# Designing a minibinder against a Pseudomonas DUF2513 protein

The target, a DUF2513 domain-containing protein from Pseudomonas sp. ICMP 460: MERNLNLALSILQTVAKHQDLAGISSMLLINSLMGTQNGIQAIQCDGYIDLIHHLDLLVGAGYLLCHGRNPSLIGDEVGCSNEPTFYHLTWAGHDLLDALSSR

The starting design, an 80-residue minibinder: NSLREFREAVLEAIKFFDENYDKLSADELKRRIKIHMKRILKILKRIAKESRSIGYLPKNLFYELKDYFASKIEEKRKNQ

The predicted pose of the binder on its target:
Amino acid sequence: MERNLNLALSILQTVAKHQDLAGISSMLLINSLMGTQNGIQAIQCDGYIDLIHHLDLLVGAGYLLCHGRNPSLIGDEVGCSNEPTFYHLTWAGHDLLDALSSR
Amino acid sequence: NSLREFREAVLEAIKFFDENYDKLSADELKRRIKIHMKRILKILKRIAKESRSIGYLPKNLFYELKDYFASKIEEKRKNQ
Repeated sequence: MERNLNLALSILQTVAKHQDLAGISSMLLINSLMGTQNGIQAIQCDGYIDLIHHLDLLVGAGYLLCHGRNPSLIGDEVGCSNEPTFYHLTWAGHDLLDALSSR
Repeated sequence: NSLREFREAVLEAIKFFDENYDKLSADELKRRIKIHMKRILKILKRIAKESRSIGYLPKNLFYELKDYFASKIEEKRKNQ
């Protein structure tokens, strides 16, 4: 997987712009970046996989925190509750945003 | 990789649904979509074991898709 610094900048900017105390929901983040209204539209876009991989990259590198309230995949049932996933910037994430913005 | 496999399975389910909505009864659509959703769930469980951070995103989409199909199938049942 290659890093796309323009995509990383776009992700960090969108998180910073829209996050509140709980962060930004994954659905709002993805839809804002893809220009879509829902996840069904977003997954059909060519850039969907690259976006998800860059979110994972930024989380793994410590620039974003990814959290949810309850991992509903513990059971085998399809009917588990749909709890939102949230992202927010870490201190390092703010530093990276500043660095990428001034290049 | 499992995320790409997940996307492909979701796209196949959507394509099947779009192409067959007018051709199949609500009961047959429900039966066929259930097969697609079980396959997608299996891939989702694999992703969740491989990466906790990625697994949350496909889970949210899985439930969005499930609700979408259920809503459209129920709409078709009311019109039959």

The site centered on a helical, largely hydrophobic target surface that included I40, I43, I49 and I52, with strand residues T85 and Y87 alongside. The binder met it mainly through helices 1 and 3, while helix 2 reached a neighboring loop.

Nothing here was measured: the structures were computed, and each substitution's effect was inferred from how a model rated the interface. Every mutant was built on, and compared with, the current lead, meaning the best design up to that point.

## R7W/K45H

We began with two substitutions. Binder R7, on helix 1, hydrogen-bonded to the backbone of target I43, Q44 and C45 and lay against I43 and I49. Binder K45, on helix 2, only grazed target G75 and D76.

Predicted affinity fell sharply. W7 added contact with target Y48 but kept only the hydrogen bond to I43, while H45 bonded to the target's L73 backbone. Tryptophan cannot match arginine's fan of hydrogen-bond donors, a likely cost, though the pairing left the blame uncertain.

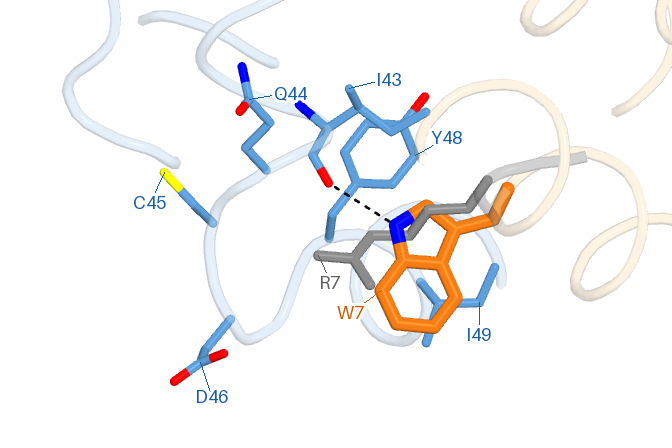
R7W beside target I43, Q44, C45 and I49, with the old side chain gray, the new one orange and target residues blue. These views use one predicted model apiece and draw its polar contacts as dashes; the discussion ignores those that don't recur across predictions.

## K59E

Binder K59, on helix 3, brushed target P71, N82 and E83. This mutant reversed its charge.

Predicted binding was essentially unchanged. E59 rested against target L73, and charge seemed to matter little at this rim. Binder N60 also lost its hydrogen bonds to target N82 and E83, at no apparent cost.

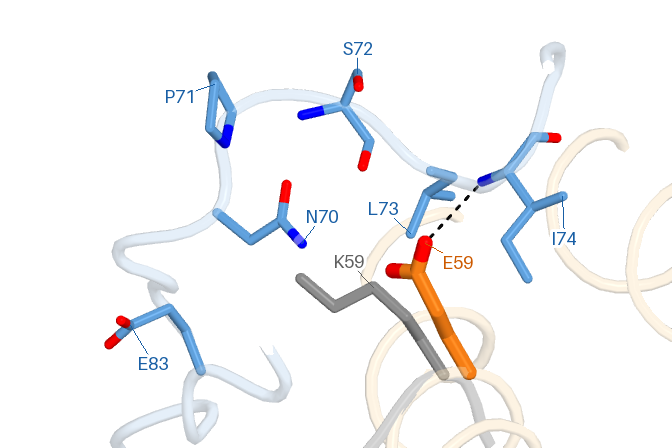
K59E near target P71, L73 and E83.

## F6W/S53K

On helix 1, binder F6 leaned against target I43. Early in helix 3, binder S53 hydrogen-bonded to target D56 and touched V59.

The pair made no appreciable difference to predicted affinity. W6 still met I43, whereas K53 only skimmed target D56 and G60. Putting a lysine near an aspartate had not produced a salt bridge.

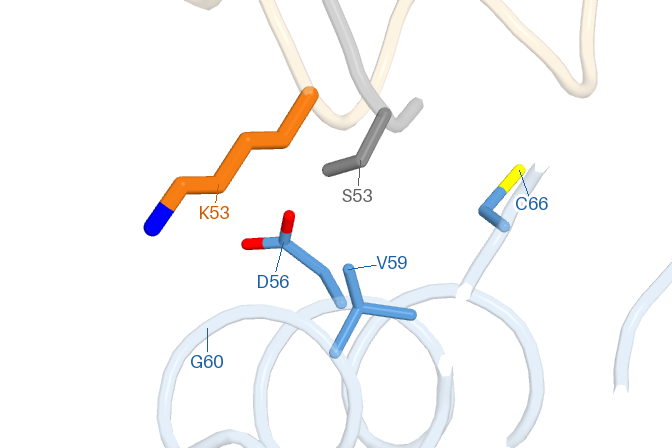
S53K near target D56, V59 and G60.

## A48I

Binder A48, on helix 2, lay just within reach of target L73.

With isoleucine there, predicted binding held level. The larger side chain did settle against target P71, L73 and V78, and binder Y56 gained a hydrogen bond to target N70. Extra contact with this loop apparently counted for little.

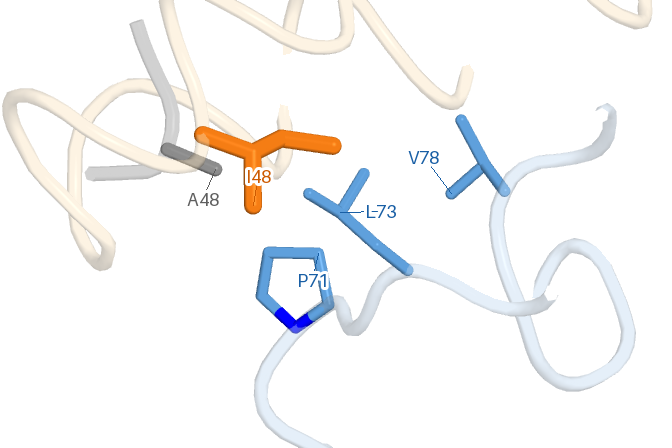
A48I with target P71, L73 and V78.

## L11Q

Back on helix 1, binder L11 rested against target Q44. Glutamine offered similar bulk with a polar tip.

The result was a predicted loss. Q11 hardly reached Q44 and formed no hydrogen bond with it. Leucine had probably been covering the glutamine's aliphatic stem, a reminder that a polar target residue can suit a nonpolar partner.

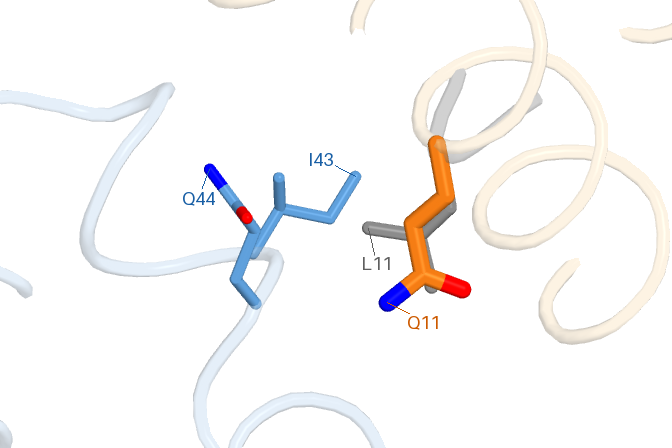
L11Q beside target I43 and Q44.

## R7K/N60I

Binder R7 tied into the backbone of target I43, Q44 and C45. Binder N60, on helix 3, hydrogen-bonded to target N82 and T85 and to the backbone of E83 and T85.

Predicted binding was far weaker. K7 kept the positive charge and the contacts with target I43 and I49, but bonded only to C45. I60 touched target M27 and T85 without any hydrogen bond. Two polar anchors had been eroded together, and either could have driven the loss.

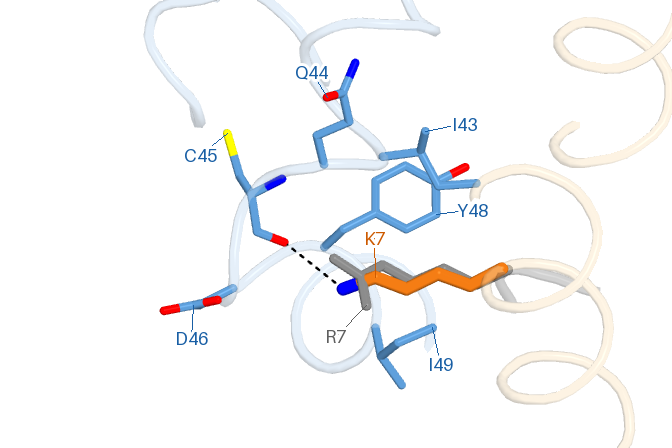
R7K with target I43, Q44, C45 and I49.

## Y56V

Binder Y56, on helix 3, lay against target T85 and made a backbone hydrogen bond with it.

Shrinking it to valine left predicted affinity where it was. V56 touched target N70 and T85, and although the hydrogen bond was no longer seen, the aromatic ring appeared dispensable.

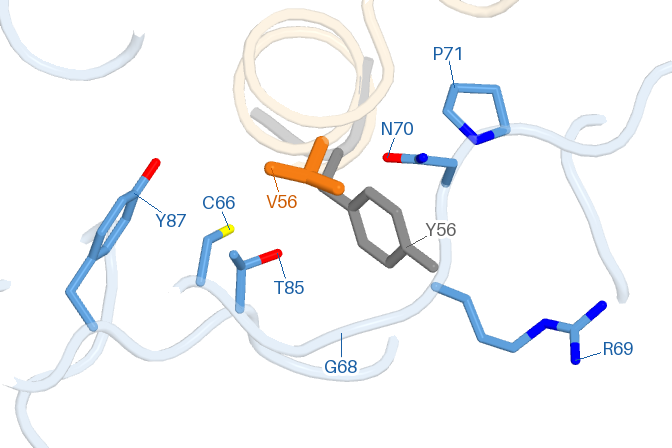
Y56V near target N70, T85 and Y87.

## F62L

Binder F62, also on helix 3, had no lasting contact with the target.

Leucine brought neither a predicted gain nor a loss. L62 reached target V78, and binder Y56 picked up hydrogen bonds to target G68 and N70. Again, new contacts around this loop seemed to add little.

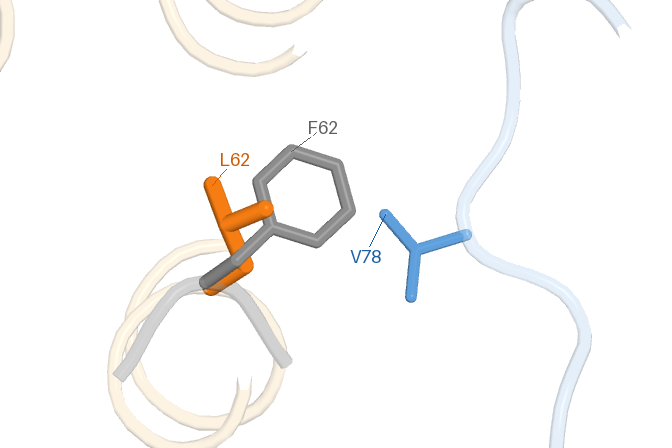
F62L beside target V78.

## E64L

Binder E64, on helix 3, lay across target N38, G39 and I40 and hydrogen-bonded to the G39 backbone.

This substitution was expected to hurt binding. L64 still touched G39 and I40, but the hydrogen bond and the N38 contact were gone. Backbone amides at the start of a helix often welcome a carboxylate, and leucine probably left that need unmet.

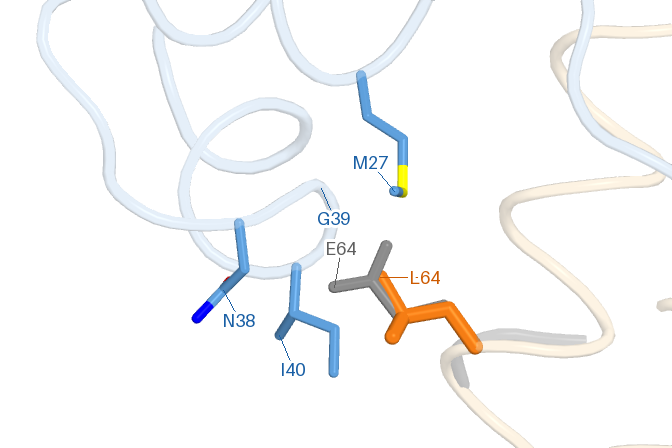
E64L against target N38, G39 and I40.

## L41R/Y63F

Both binder residues here touched target V78: L41 from helix 2, and Y63 from helix 3. Y63 also hydrogen-bonded to the V78 backbone and met target N82.

Predicted affinity stayed flat. R41 only brushed target C80, and F63 lay against C80 and N82. The binder could apparently release V78 without penalty.

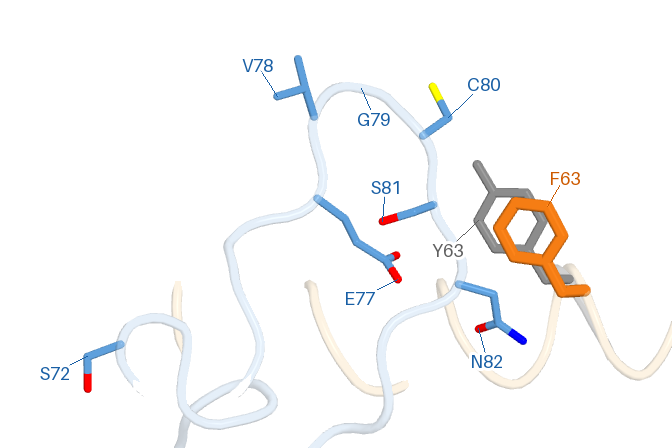
Y63F with target V78, C80 and N82.

## K45N/E64L

This mutant changed binder K45, loosely placed by target G75 and D76, together with binder E64, the hydrogen-bond partner of target G39.

Predicted binding weakened. N45 found target L73, while L64 again lacked the bond to G39. Since E64L alone had given a similar loss, it was the likelier cause, with K45N offering no evident rescue.

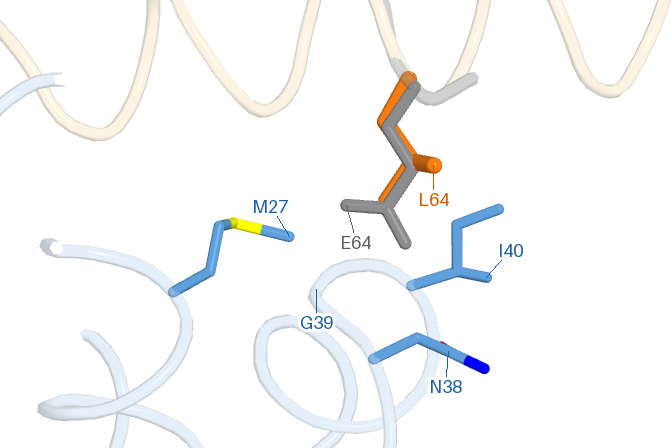
E64L near target M27, N38, G39 and I40.

## K45L/Y63L

Next, leucines replaced binder K45, at the fringe of target G75 and D76, and binder Y63, which engaged target V78 and N82.

The prediction showed no real change in affinity. L45 nestled against target P71, S72 and L73, and binder K38 formed a salt bridge with target D76, but L63 lost its hold on the target. Either these effects canceled or the loop contributed little.

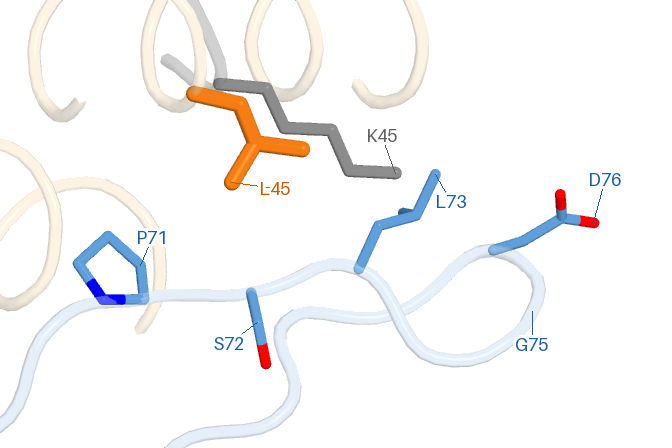
K45L beside target P71, S72, L73, G75 and D76.

## Y63F

This substitution, now on its own, removed only the hydroxyl from binder Y63, the residue that bonded to target V78 and touched N82.

Predicted binding was comparable, so the starting design remained the current lead. F63 again lay against target C80 and N82, suggesting that the hydrogen bond to V78 was expendable.

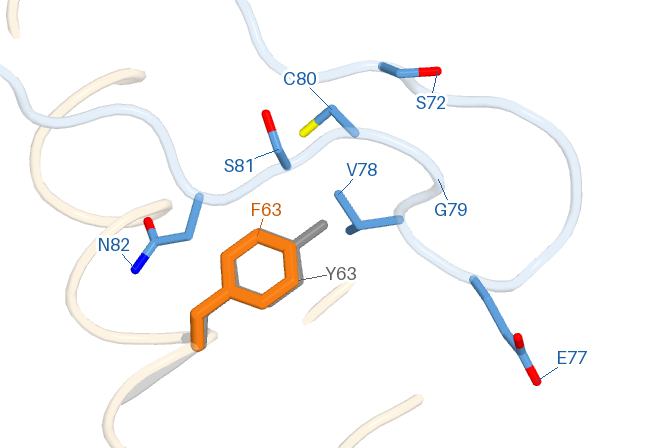
Y63F near target V78, C80, S81 and N82.

## N60E/K72R

Binder N60 held hydrogen bonds to target N82, E83 and T85. Binder K72, farther along helix 3, made no consistent target contact.

Predicted affinity rose, and this mutant became the current lead, carrying both substitutions forward. E60 bonded to target S26 and to both the side chain and backbone of T85, and touched P84. Binder E64 also gained a bond to the target's I40 backbone, while R72 stayed clear of the target. A longer side chain bridging two hydroxyls was a plausible explanation, but neither substitution was tested alone.

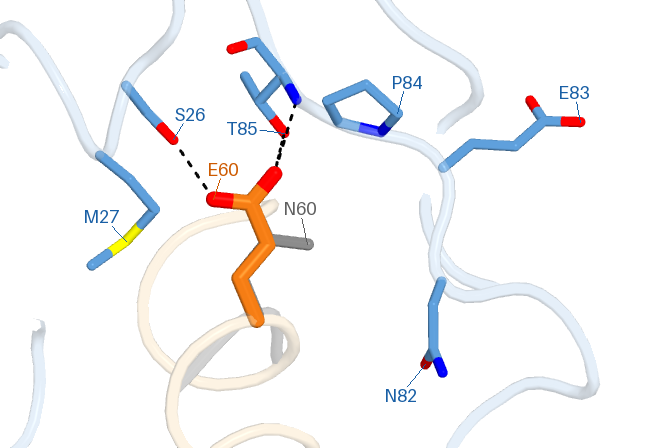
N60E among target S26, N82, E83, P84 and T85.

## P58M

Binder P58 sat within helix 3 and did not reliably touch the target.

Methionine gave a predicted gain and was kept in the new current lead. M58 reached target Y48 and I52, probably covering hydrophobic surface that proline had left open. Restoring a backbone amide hydrogen may also have steadied the helix. The gain came although some contacts lapsed, including binder S53's hydrogen bond to target D56.

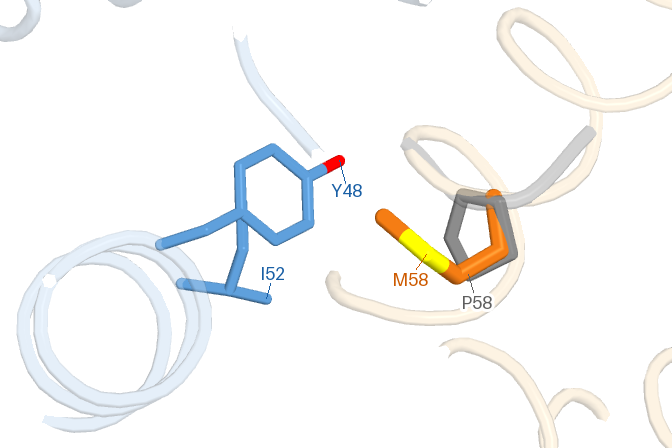
P58M with target Y48 and I52.

## L57W/E64L

In the current lead, binder L57 rested against target I52 and Y87. Binder E64 bonded to the target's G39 backbone and touched I40.

The predicted loss was large, and neither substitution was kept. W57 met target S26, I30 and I52 but left Y87, and L64 once more lacked its hydrogen bond. E64L had cost less on the starting design, hinting that tryptophan was too bulky here, though it was never tested by itself.

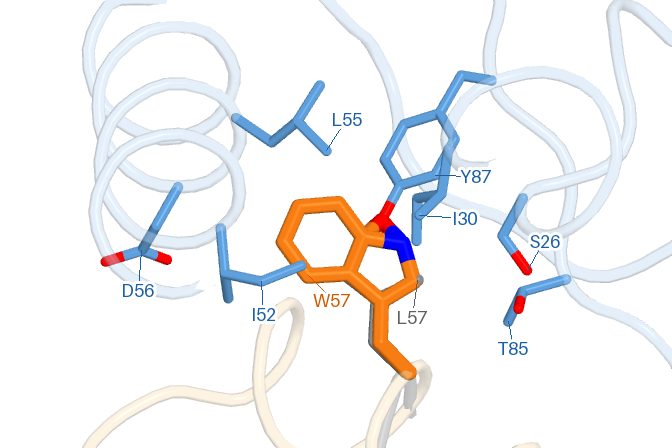
L57W among target S26, I30, I52 and Y87.

## The final design

The best design overall combined P58M/N60E/K72R: NSLREFREAVLEAIKFFDENYDKLSADELKRRIKIHMKRILKILKRIAKESRSIGYLMKELFYELKDYFASRIEEKRKNQ

Its predicted binding was stronger than the starting design's, and its interface was modelled with confidence.

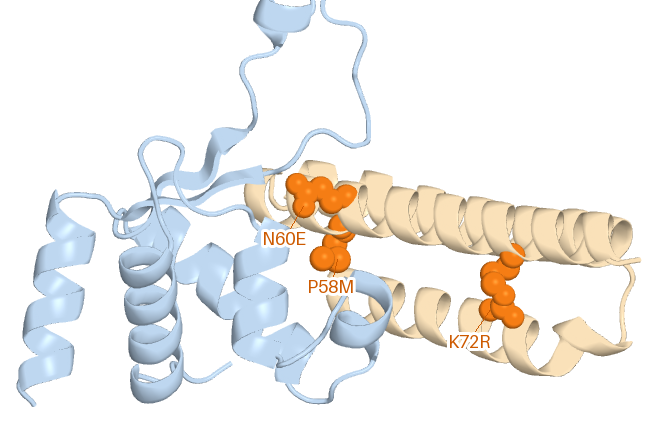
The whole final complex, with the target pale blue, the binder pale orange and side chains that differ from the start as orange spheres.

## What this target wanted from a binder

The predictions favored nonpolar cover for the target's helical surface. Binder L3, F6, V10, I54, L57 and L61 surrounded target I43, I49 and I52, while L65 and Y68 covered I40, although most of these were never varied. The clearest single-substitution evidence supported methionine at binder position 58, against target Y48 and I52, and leucine at 11, against target Q44.

They also favored well-placed polar anchors. Glutamate at binder position 64, bonded to the target's G39 backbone, had direct support. Arginine at 7, gripping the target backbone from I43 to C45, and glutamate at 60, bridging target S26 and T85, were supported only by double mutants.

The changes to avoid, on these predictions, were leucine at 64 and glutamine at 11, and more tentatively replacing R7, putting isoleucine at 60 or enlarging L57 to tryptophan. Added contact with the target loop around P71, L73 and V78 brought no predicted gain. The models favored a binder that covered the hydrophobic helices and satisfied the backbone and hydroxyl groups around them.